# Side-chain preferences of a minibinder against a Xanthomonadales galactosyldiacylglycerol synthase

A strand-borne tyrosine, lying between a nonpolar helical patch and a set of acidic loops, marks the site considered here on galactosyldiacylglycerol synthase from Xanthomonadales. The binder is a 77-residue miniprotein with three helices. All structures and outcomes below are computed, so they are plausible predictions that no measurement has confirmed.

Target sequence: MSIRLTEKDTGRTLGTISQEDFQLLVGHMEEESSTDQDYYVEHTAIDALEALGASAGFVTLLRNAVGESEGIDVVWAEA

Starting binder sequence: RQYQVALLAIVQQGGVLTEEQRVEFQRRIRRAIRSIEVFRRIAIELLARTKSPIERATIERVIAKIEERIRELQRMQ

Predicted starting complex, target first:
């Protein structure tokens, strides 16, 4: 099962990730963010994900998506 | 994102924000702090369950990075 990530403001497809990587992103964080199914991703969060065991593919996908910006809003959906 | 970066540049250059720009900037900063605080909580809970000294050291470094980032974001408020 795959999860599709999209940048909220542009609709740009960022890629797909595994269910395991998805749970790292949202499984524990949803108790803090209860309003929307989006999440603000910045470089510090990506570094935390990497250190907490996210796959290299996921980390690279997010780093490329954020690029030189401060951060992006990411939305997710099951394909 | 681009809007947040532009607002920071204006503030650093001594520019004046409209009330609407200021409200949106503060909203994004609070959202960023809230998001990163979730990772702090997760990391602390993981540390409590982790026995490996190497893994514990890695988690502690993550917590330190998060705390530094929170201080940085708080300075932007």
């Amino acid at each position: 099962m795959s999860i599709r990530l999209t940048e909220k403001d542009t609709g740009r497809t960022l890629g797909t990730i595994s269910q395991e990587d998805f749970q790292l992103l949202v499984g524990h964080m949803e108790e803090e963010s209860s309003t929307d199914q989006d999440y603000y991703v910045e470089h510090t969060a990506i570094d935390a994900l990497e250190a907490l065991g996210a796959s290299a593919g996921f980390v690279t996908l997010l780093r490329n998506a954020v690029g030189e910006s401060e951060g992006i809003d990411v939305v997710w959906a099951e394909a | 994102r681009q809007y947040q970066v532009a607002l920071l540049a204006i503030v650093q250059q001594g520019g004046v924000l409209t009330e609407e720009q200021r409200v949106e900037f503060q909203r994004r900063i609070r959202r960023a702090i809230r998001s990163i605080e979730v990772f702090r909580r997760i990391a602390i809970e993981l540390l409590a369950r982790t026995k490996s000294p190497i893994e514990r050291a890695t988690i502690e470094r993550v917590i330190a990075k998060i705390e530094e980032r929170i201080r940085e974001l708080q300075r932007m408020q």

In the starting complex, binder helix 2 lies across the site. Its F39 rests against target Y39, A45, A48 and L49, and its R31 pairs with target D38 and D73. From helix 3, V62 meets target A48, while binder K65 and R69 form salt bridges with target D47 and E42, respectively. Each mutant is built on and compared with the current lead, initially this starting design. Substitutions always refer to the binder.

## Helix 2 and its flanks

Should R28K+R41L be made, recognition of the target is predicted to continue essentially unaltered. Neither arginine has a steady partner in the starting complex. The mutant cannot be placed on the target with confidence, so the roles of the new lysine and leucine are uncertain. The starting design remains the current lead.

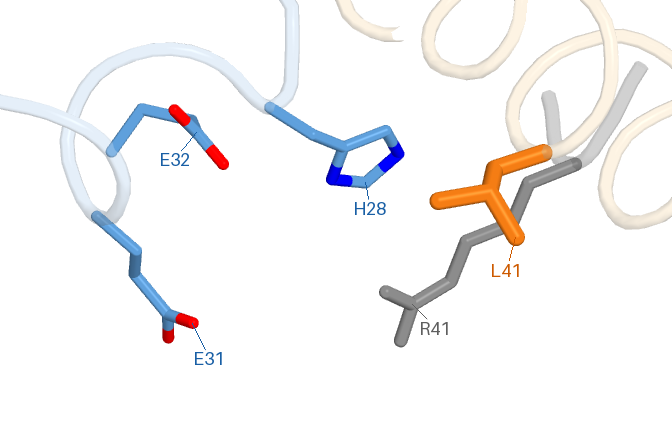
R41L is shown with the old side chain in gray, the new one in orange, and target H28, E31 and E32 in blue. Each close-up shows one of several predicted models, with close polar atoms joined by dashes; the description keeps to bonds found in a majority of the models.

If the binder is edited by Q12R+I42A, it is predicted to bind the target far more strongly. On helix 1, a glutamine with no lasting contact becomes an arginine that forms a salt bridge with target E70. On helix 2, the isoleucine that lay against target H28 becomes an alanine touching target L52. The binder shifts, bringing its V38 against target H28 and giving its R31 a hydrogen bond to the backbone of target D38. Charge pairing and reduced bulk may both help, but their effects cannot be separated. Both substitutions are carried forward.

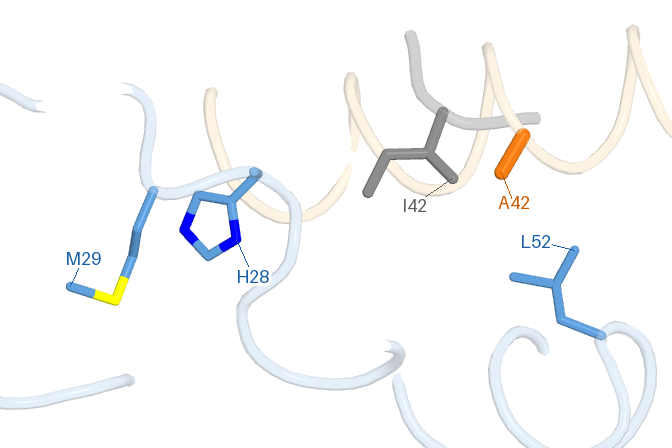
I42A is shown with target H28, M29 and L52.

Taken alone, the S35T variant may well bind as tightly as the current lead, according to the prediction. The helix 2 serine hydrogen-bonds to target Y39, whereas threonine only grazes target Y40. That bond therefore seems to contribute little on balance. Serine is retained.

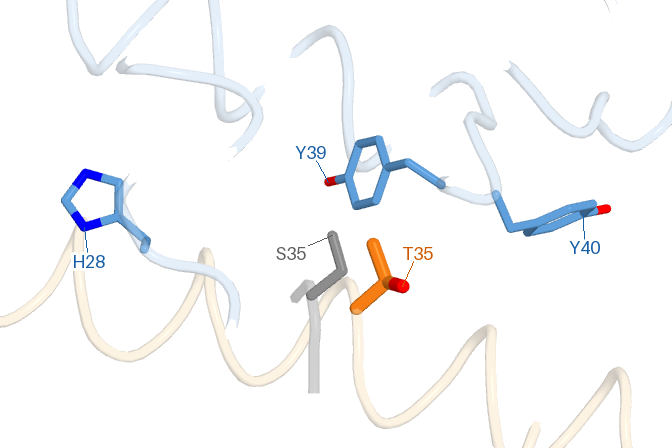
S35T is shown with target H28, Y39 and Y40.

Should R40L be made, computed recognition stays about the same. Neither side chain at this helix 2 position engages the target steadily, which probably explains why the charge is dispensable. Binder R31 loses its hydrogen bond to the backbone of target D38 at no evident cost. The substitution is not kept.

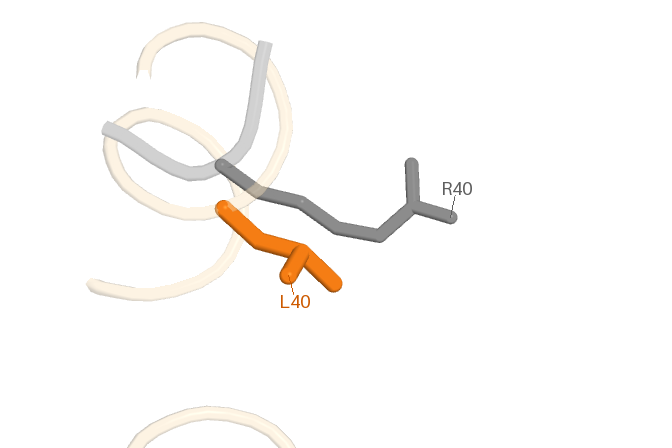
R40L is shown, with no target residue near enough to be drawn.

## The surface around target A48 and L52

If the binder is edited by A43L, it is expected to bind more strongly. The helix 2 alanine scarcely reaches target L52, while leucine lies against both A48 and L52 of the target. The longer side chain plausibly covers nonpolar surface that alanine leaves open. Elsewhere, binder R69 gains a salt bridge with target E70, and binder V62 meets target D47. This mutant becomes the current lead.

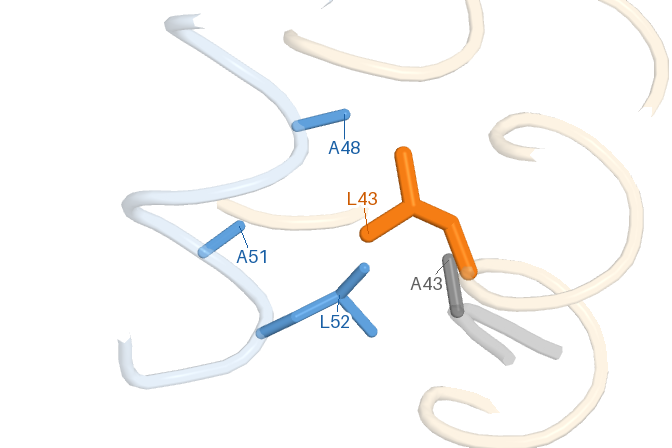
A43L is shown with target A48, A51 and L52.

Taken alone, the L43F variant is modelled as likely to bind far less tightly than the current lead. Where leucine fits against target A48 and L52, phenylalanine yields no reliable placement of the binder. A rigid ring may be too large for a space that suits leucine, although there are no dependable contacts to confirm this. Leucine stays.

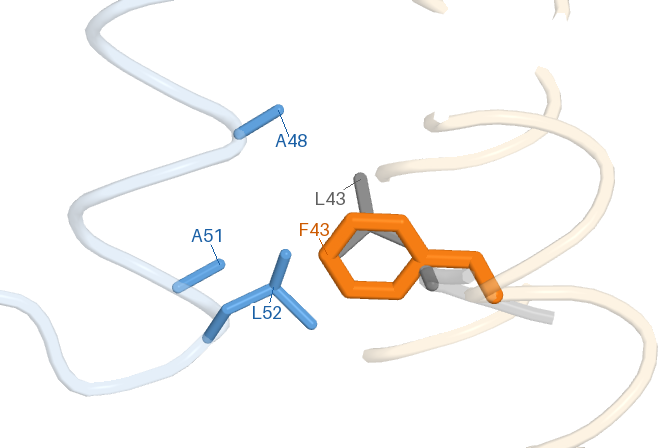
L43F is shown with target A48, A51 and L52.

## Helices 1 and 3

Should L8R+V62L be made, predicted recognition deteriorates sharply. On helix 1, L8 rests against target E70, but its arginine replacement finds no stable partner, and binder R12 loses its salt bridge to that glutamate. On helix 3, leucine keeps the valine's contact with target D47 but not with target A48. Either substitution could be responsible, and neither is kept.

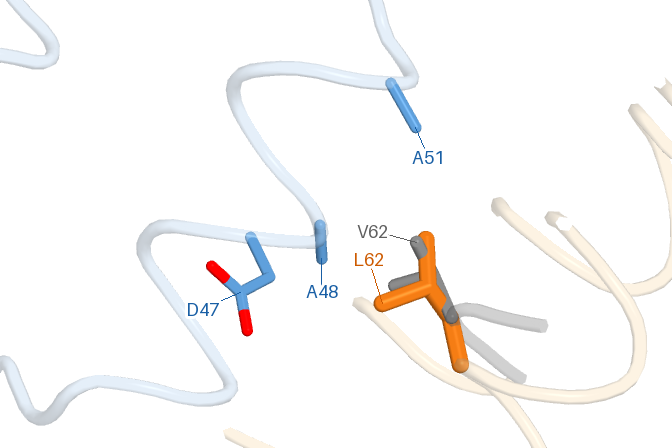
V62L is shown with target D47, A48 and A51.

If the binder is edited by L8Q, it is predicted to bind about as strongly. Glutamine exchanges the leucine's packing against target E70 for a hydrogen bond to the same residue. The two interactions appear to be of similar worth, so this position need not be hydrophobic. The current lead is unchanged.

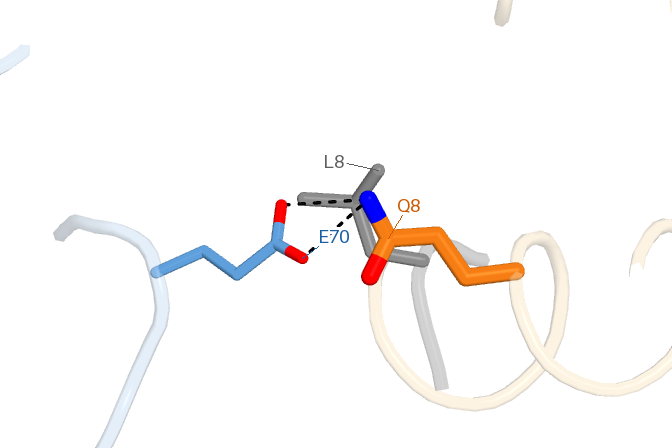
L8Q is shown with target E70.

Taken alone, the V62G variant may well have a far lower predicted affinity than the current lead. Valine touches target D47 and A48, and glycine has no side chain with which to replace those contacts. Glycine also tends to destabilize helices, which may add to the cost. Farther away, the salt bridge from binder R28 to target D73 disappears. Valine is retained.

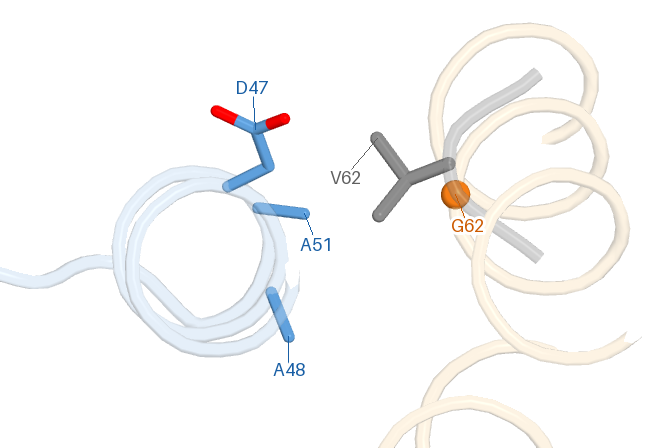
V62G is shown with target D47, A48 and A51.

Should Q4Y+V62Y be made, recognition is expected to deteriorate greatly. Tyrosine at binder position 4 still lies against target Y40 but lacks the glutamine's hydrogen bond to it. Tyrosine at position 62 reaches target D47 and A51 and hydrogen-bonds to target E50, yet leaves target A48. The ring may be too long to sit where valine does, though the pair does not isolate that effect. Neither substitution is carried forward.

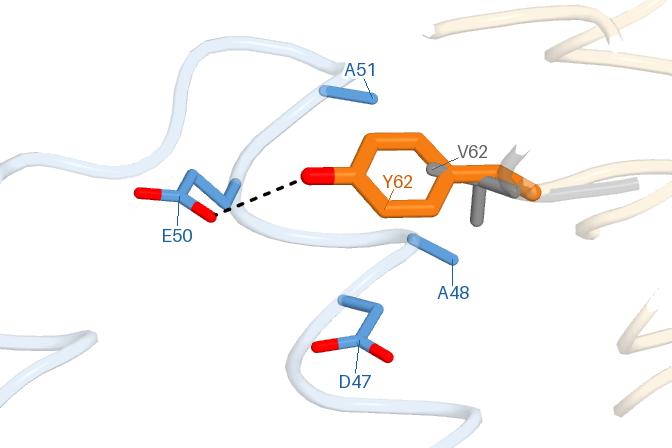
V62Y is shown with target D47, A48, E50 and A51.

## The hydrophobic pocket and its rim

If the binder is edited by Q4V+F39Y, it is computed to bind less strongly. Valine at position 4 gives up the glutamine's contacts with target Y40. The new tyrosine keeps the phenylalanine's contacts with target A45, A48, L49 and L52, loses target Y39, and hydrogen-bonds to the backbone of target L25. Burying a hydroxyl may cost more than that bond returns, but the loss on helix 1 could also account for the result. Both substitutions are set aside.

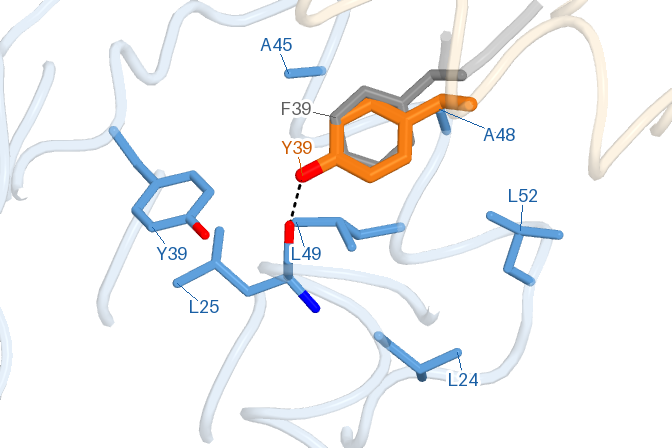
F39Y is shown with target L24, L25, Y39, A45, A48, L49 and L52.

Taken alone, the L46F variant may well match the current lead in predicted affinity. Both side chains lean on target L52 from helix 2. With the larger ring present, binder F39 and A42 lose touch with that leucine, which suggests that the added bulk brings no net gain in packing. Binder L46 is retained.

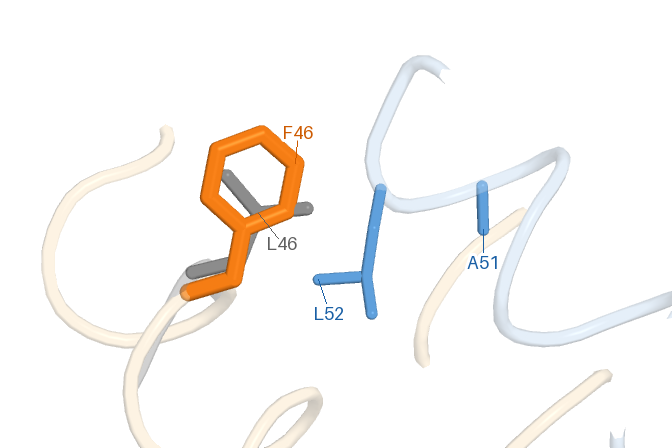
L46F is shown with target A51 and L52.

Should F39I+R69K be made, modelled recognition falls steeply. Isoleucine only brushes target H28, Y39, A45 and A48, and does not reach target L49 or L52 as the ring does. On helix 3, lysine touches target E42 but forms neither of the arginine's salt bridges, to target E42 and E70. Nonpolar packing and charge pairing are lost together, so the cost cannot be apportioned. The current lead stands.

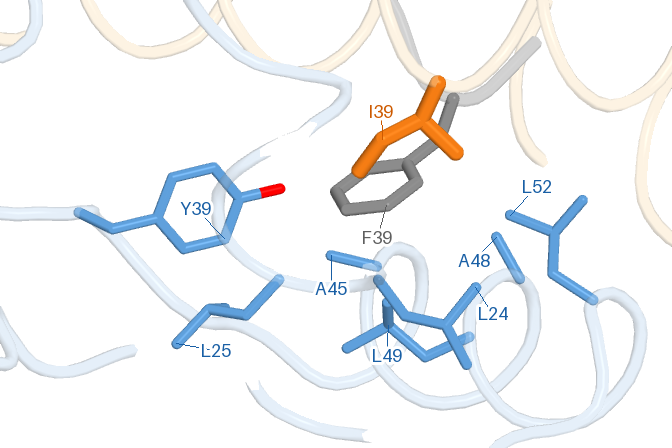
F39I is shown with target L24, L25, Y39, A45, A48, L49 and L52.

If the binder is edited by F39N, it is predicted to bind less strongly. Of the pocket residues surrounding the phenylalanine, asparagine contacts only target A48. A short polar amide presumably leaves this nonpolar space underfilled, and as a single substitution it speaks directly to the value of the ring. Phenylalanine stays.

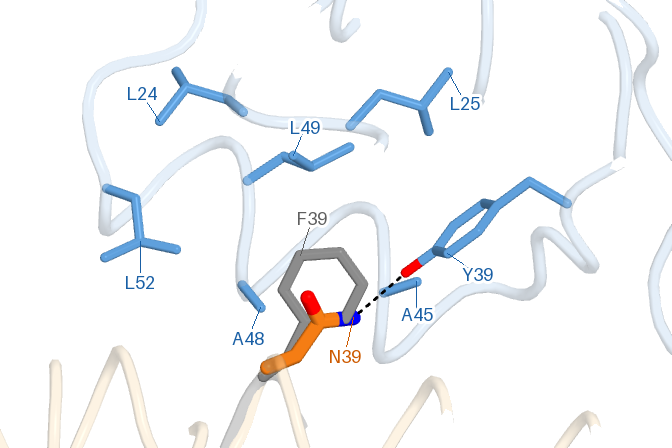
F39N is shown with target L24, L25, Y39, A45, A48, L49 and L52.

Taken alone, the V62M variant may well bind less tightly than the current lead, as modelled. Methionine preserves the contacts with target D47 and A48, but binder L43 parts from target A48 and binder L46 from target L52. The longer side chain seems to disturb the neighboring packing of helix 2. Valine is retained, and the variants at this position are all consistent with a space sized for it.

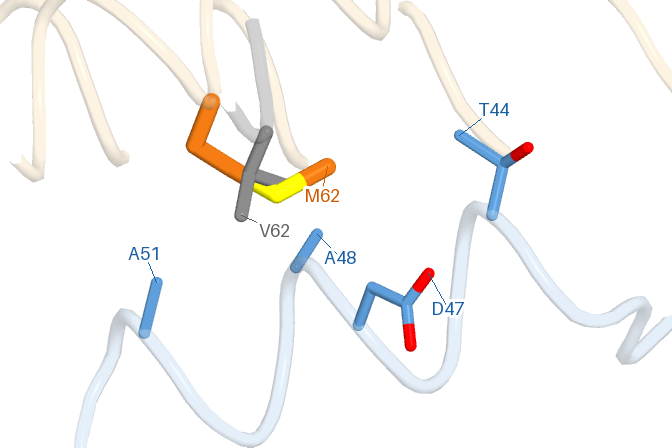
V62M is shown with target T44, D47, A48 and A51.

## The binder's N-terminus and the edge near target H28

Should R1Q be made, recognition is expected to continue much as before. Binder R1 pairs with target D9 in the starting design but has no steady partner in the current lead, and neither does glutamine. The binder shifts, so that its Y3 meets target K8, D38 and D73 while its R28 loses the salt bridge to target D73. Such gains and losses may offset one another. The substitution is not kept.

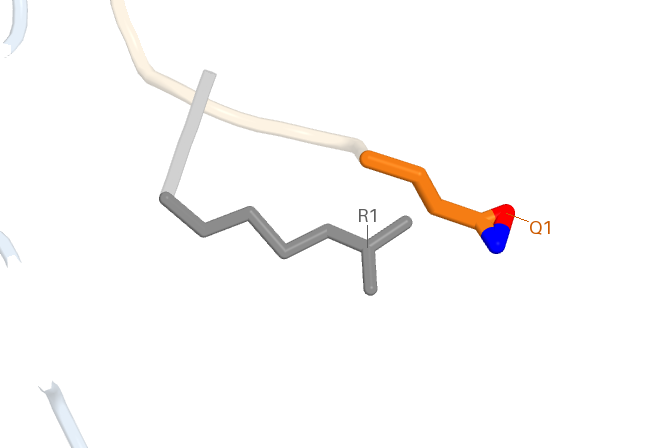
R1Q is shown with the old binder laid onto the new pose and no target residue near enough to be drawn.

If the binder is edited by V38N, it is predicted to bind more strongly. Like valine, asparagine rests against target H28, and it adds a hydrogen bond to that residue's backbone. Nearby on helix 2, S35 now touches target M29 and bonds to the backbone of target E30. The target helix gives way to a loop here, probably leaving backbone groups free for an amide to engage. This mutant becomes the current lead.

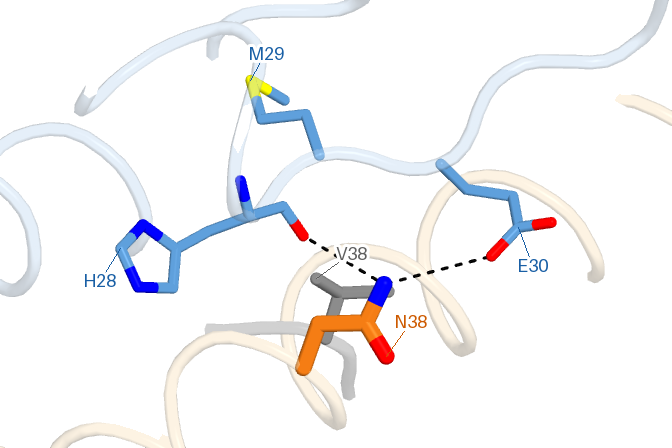
V38N is shown with target H28, M29 and E30.

Taken alone, the Q4F variant may well bind more tightly than the current lead, by the computed comparison. In that lead, the glutamine only skims target D9. Phenylalanine lies against target Y40, and binder positions 4 and 5 both form backbone hydrogen bonds with target D73. The aromatic contact may seat the start of helix 1 against the target strand. Binder R28 loses its salt bridge to target D73 and approaches the like-charged target K8, apparently a smaller cost. The substitution is kept.

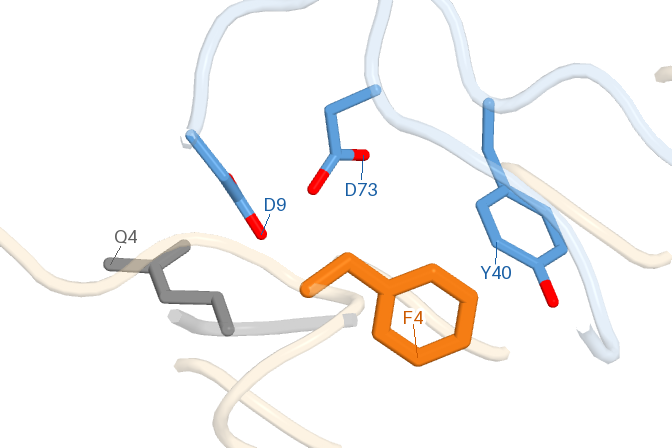
Q4F is shown with target D9, Y40 and D73.

## The whole interface

The best design overall carries Q4F+Q12R+V38N+I42A+A43L. It is predicted to bind far better than the starting design, and its interface is modelled with confidence.

Final binder sequence: RQYFVALLAIVRQGGVLTEEQRVEFQRRIRRAIRSIENFRRALIELLARTKSPIERATIERVIAKIEERIRELQRMQ

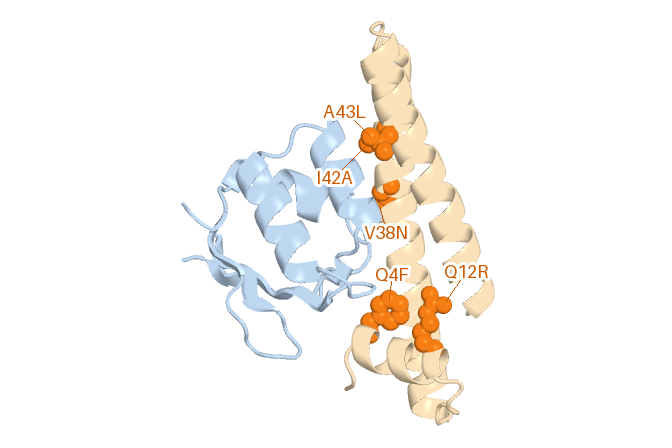
The final complex is shown with the target in pale blue, the binder in pale orange, and the side chains that differ from the start as orange spheres.

The predictions favor a closely fitted nonpolar center. Binder F39 fills the pocket lined by target M29, A45, A48, L49 and L52, binder L43 covers target A48 and L52, and a compact V62 sits against target D47 and A48. At the edges, they favor an amide at binder position 38 for the backbone of target H28, and phenylalanine at position 4 for target Y40.

Around this center, the favored design answers the target's acids with basic side chains: binder R31 for target D36 and D38, binder K65 for target D47, and binder R69 for target E42 and E70. Arginine at binder position 12, which also reaches target E70, and a small residue at position 42 are supported only as a pair.

The predictions disfavor phenylalanine at binder position 43, glycine or methionine at 62, and a small polar residue at 39. Leucine or tyrosine at 62, isoleucine or tyrosine at 39, and lysine at 69 also warrant caution, although each is seen only alongside a second substitution.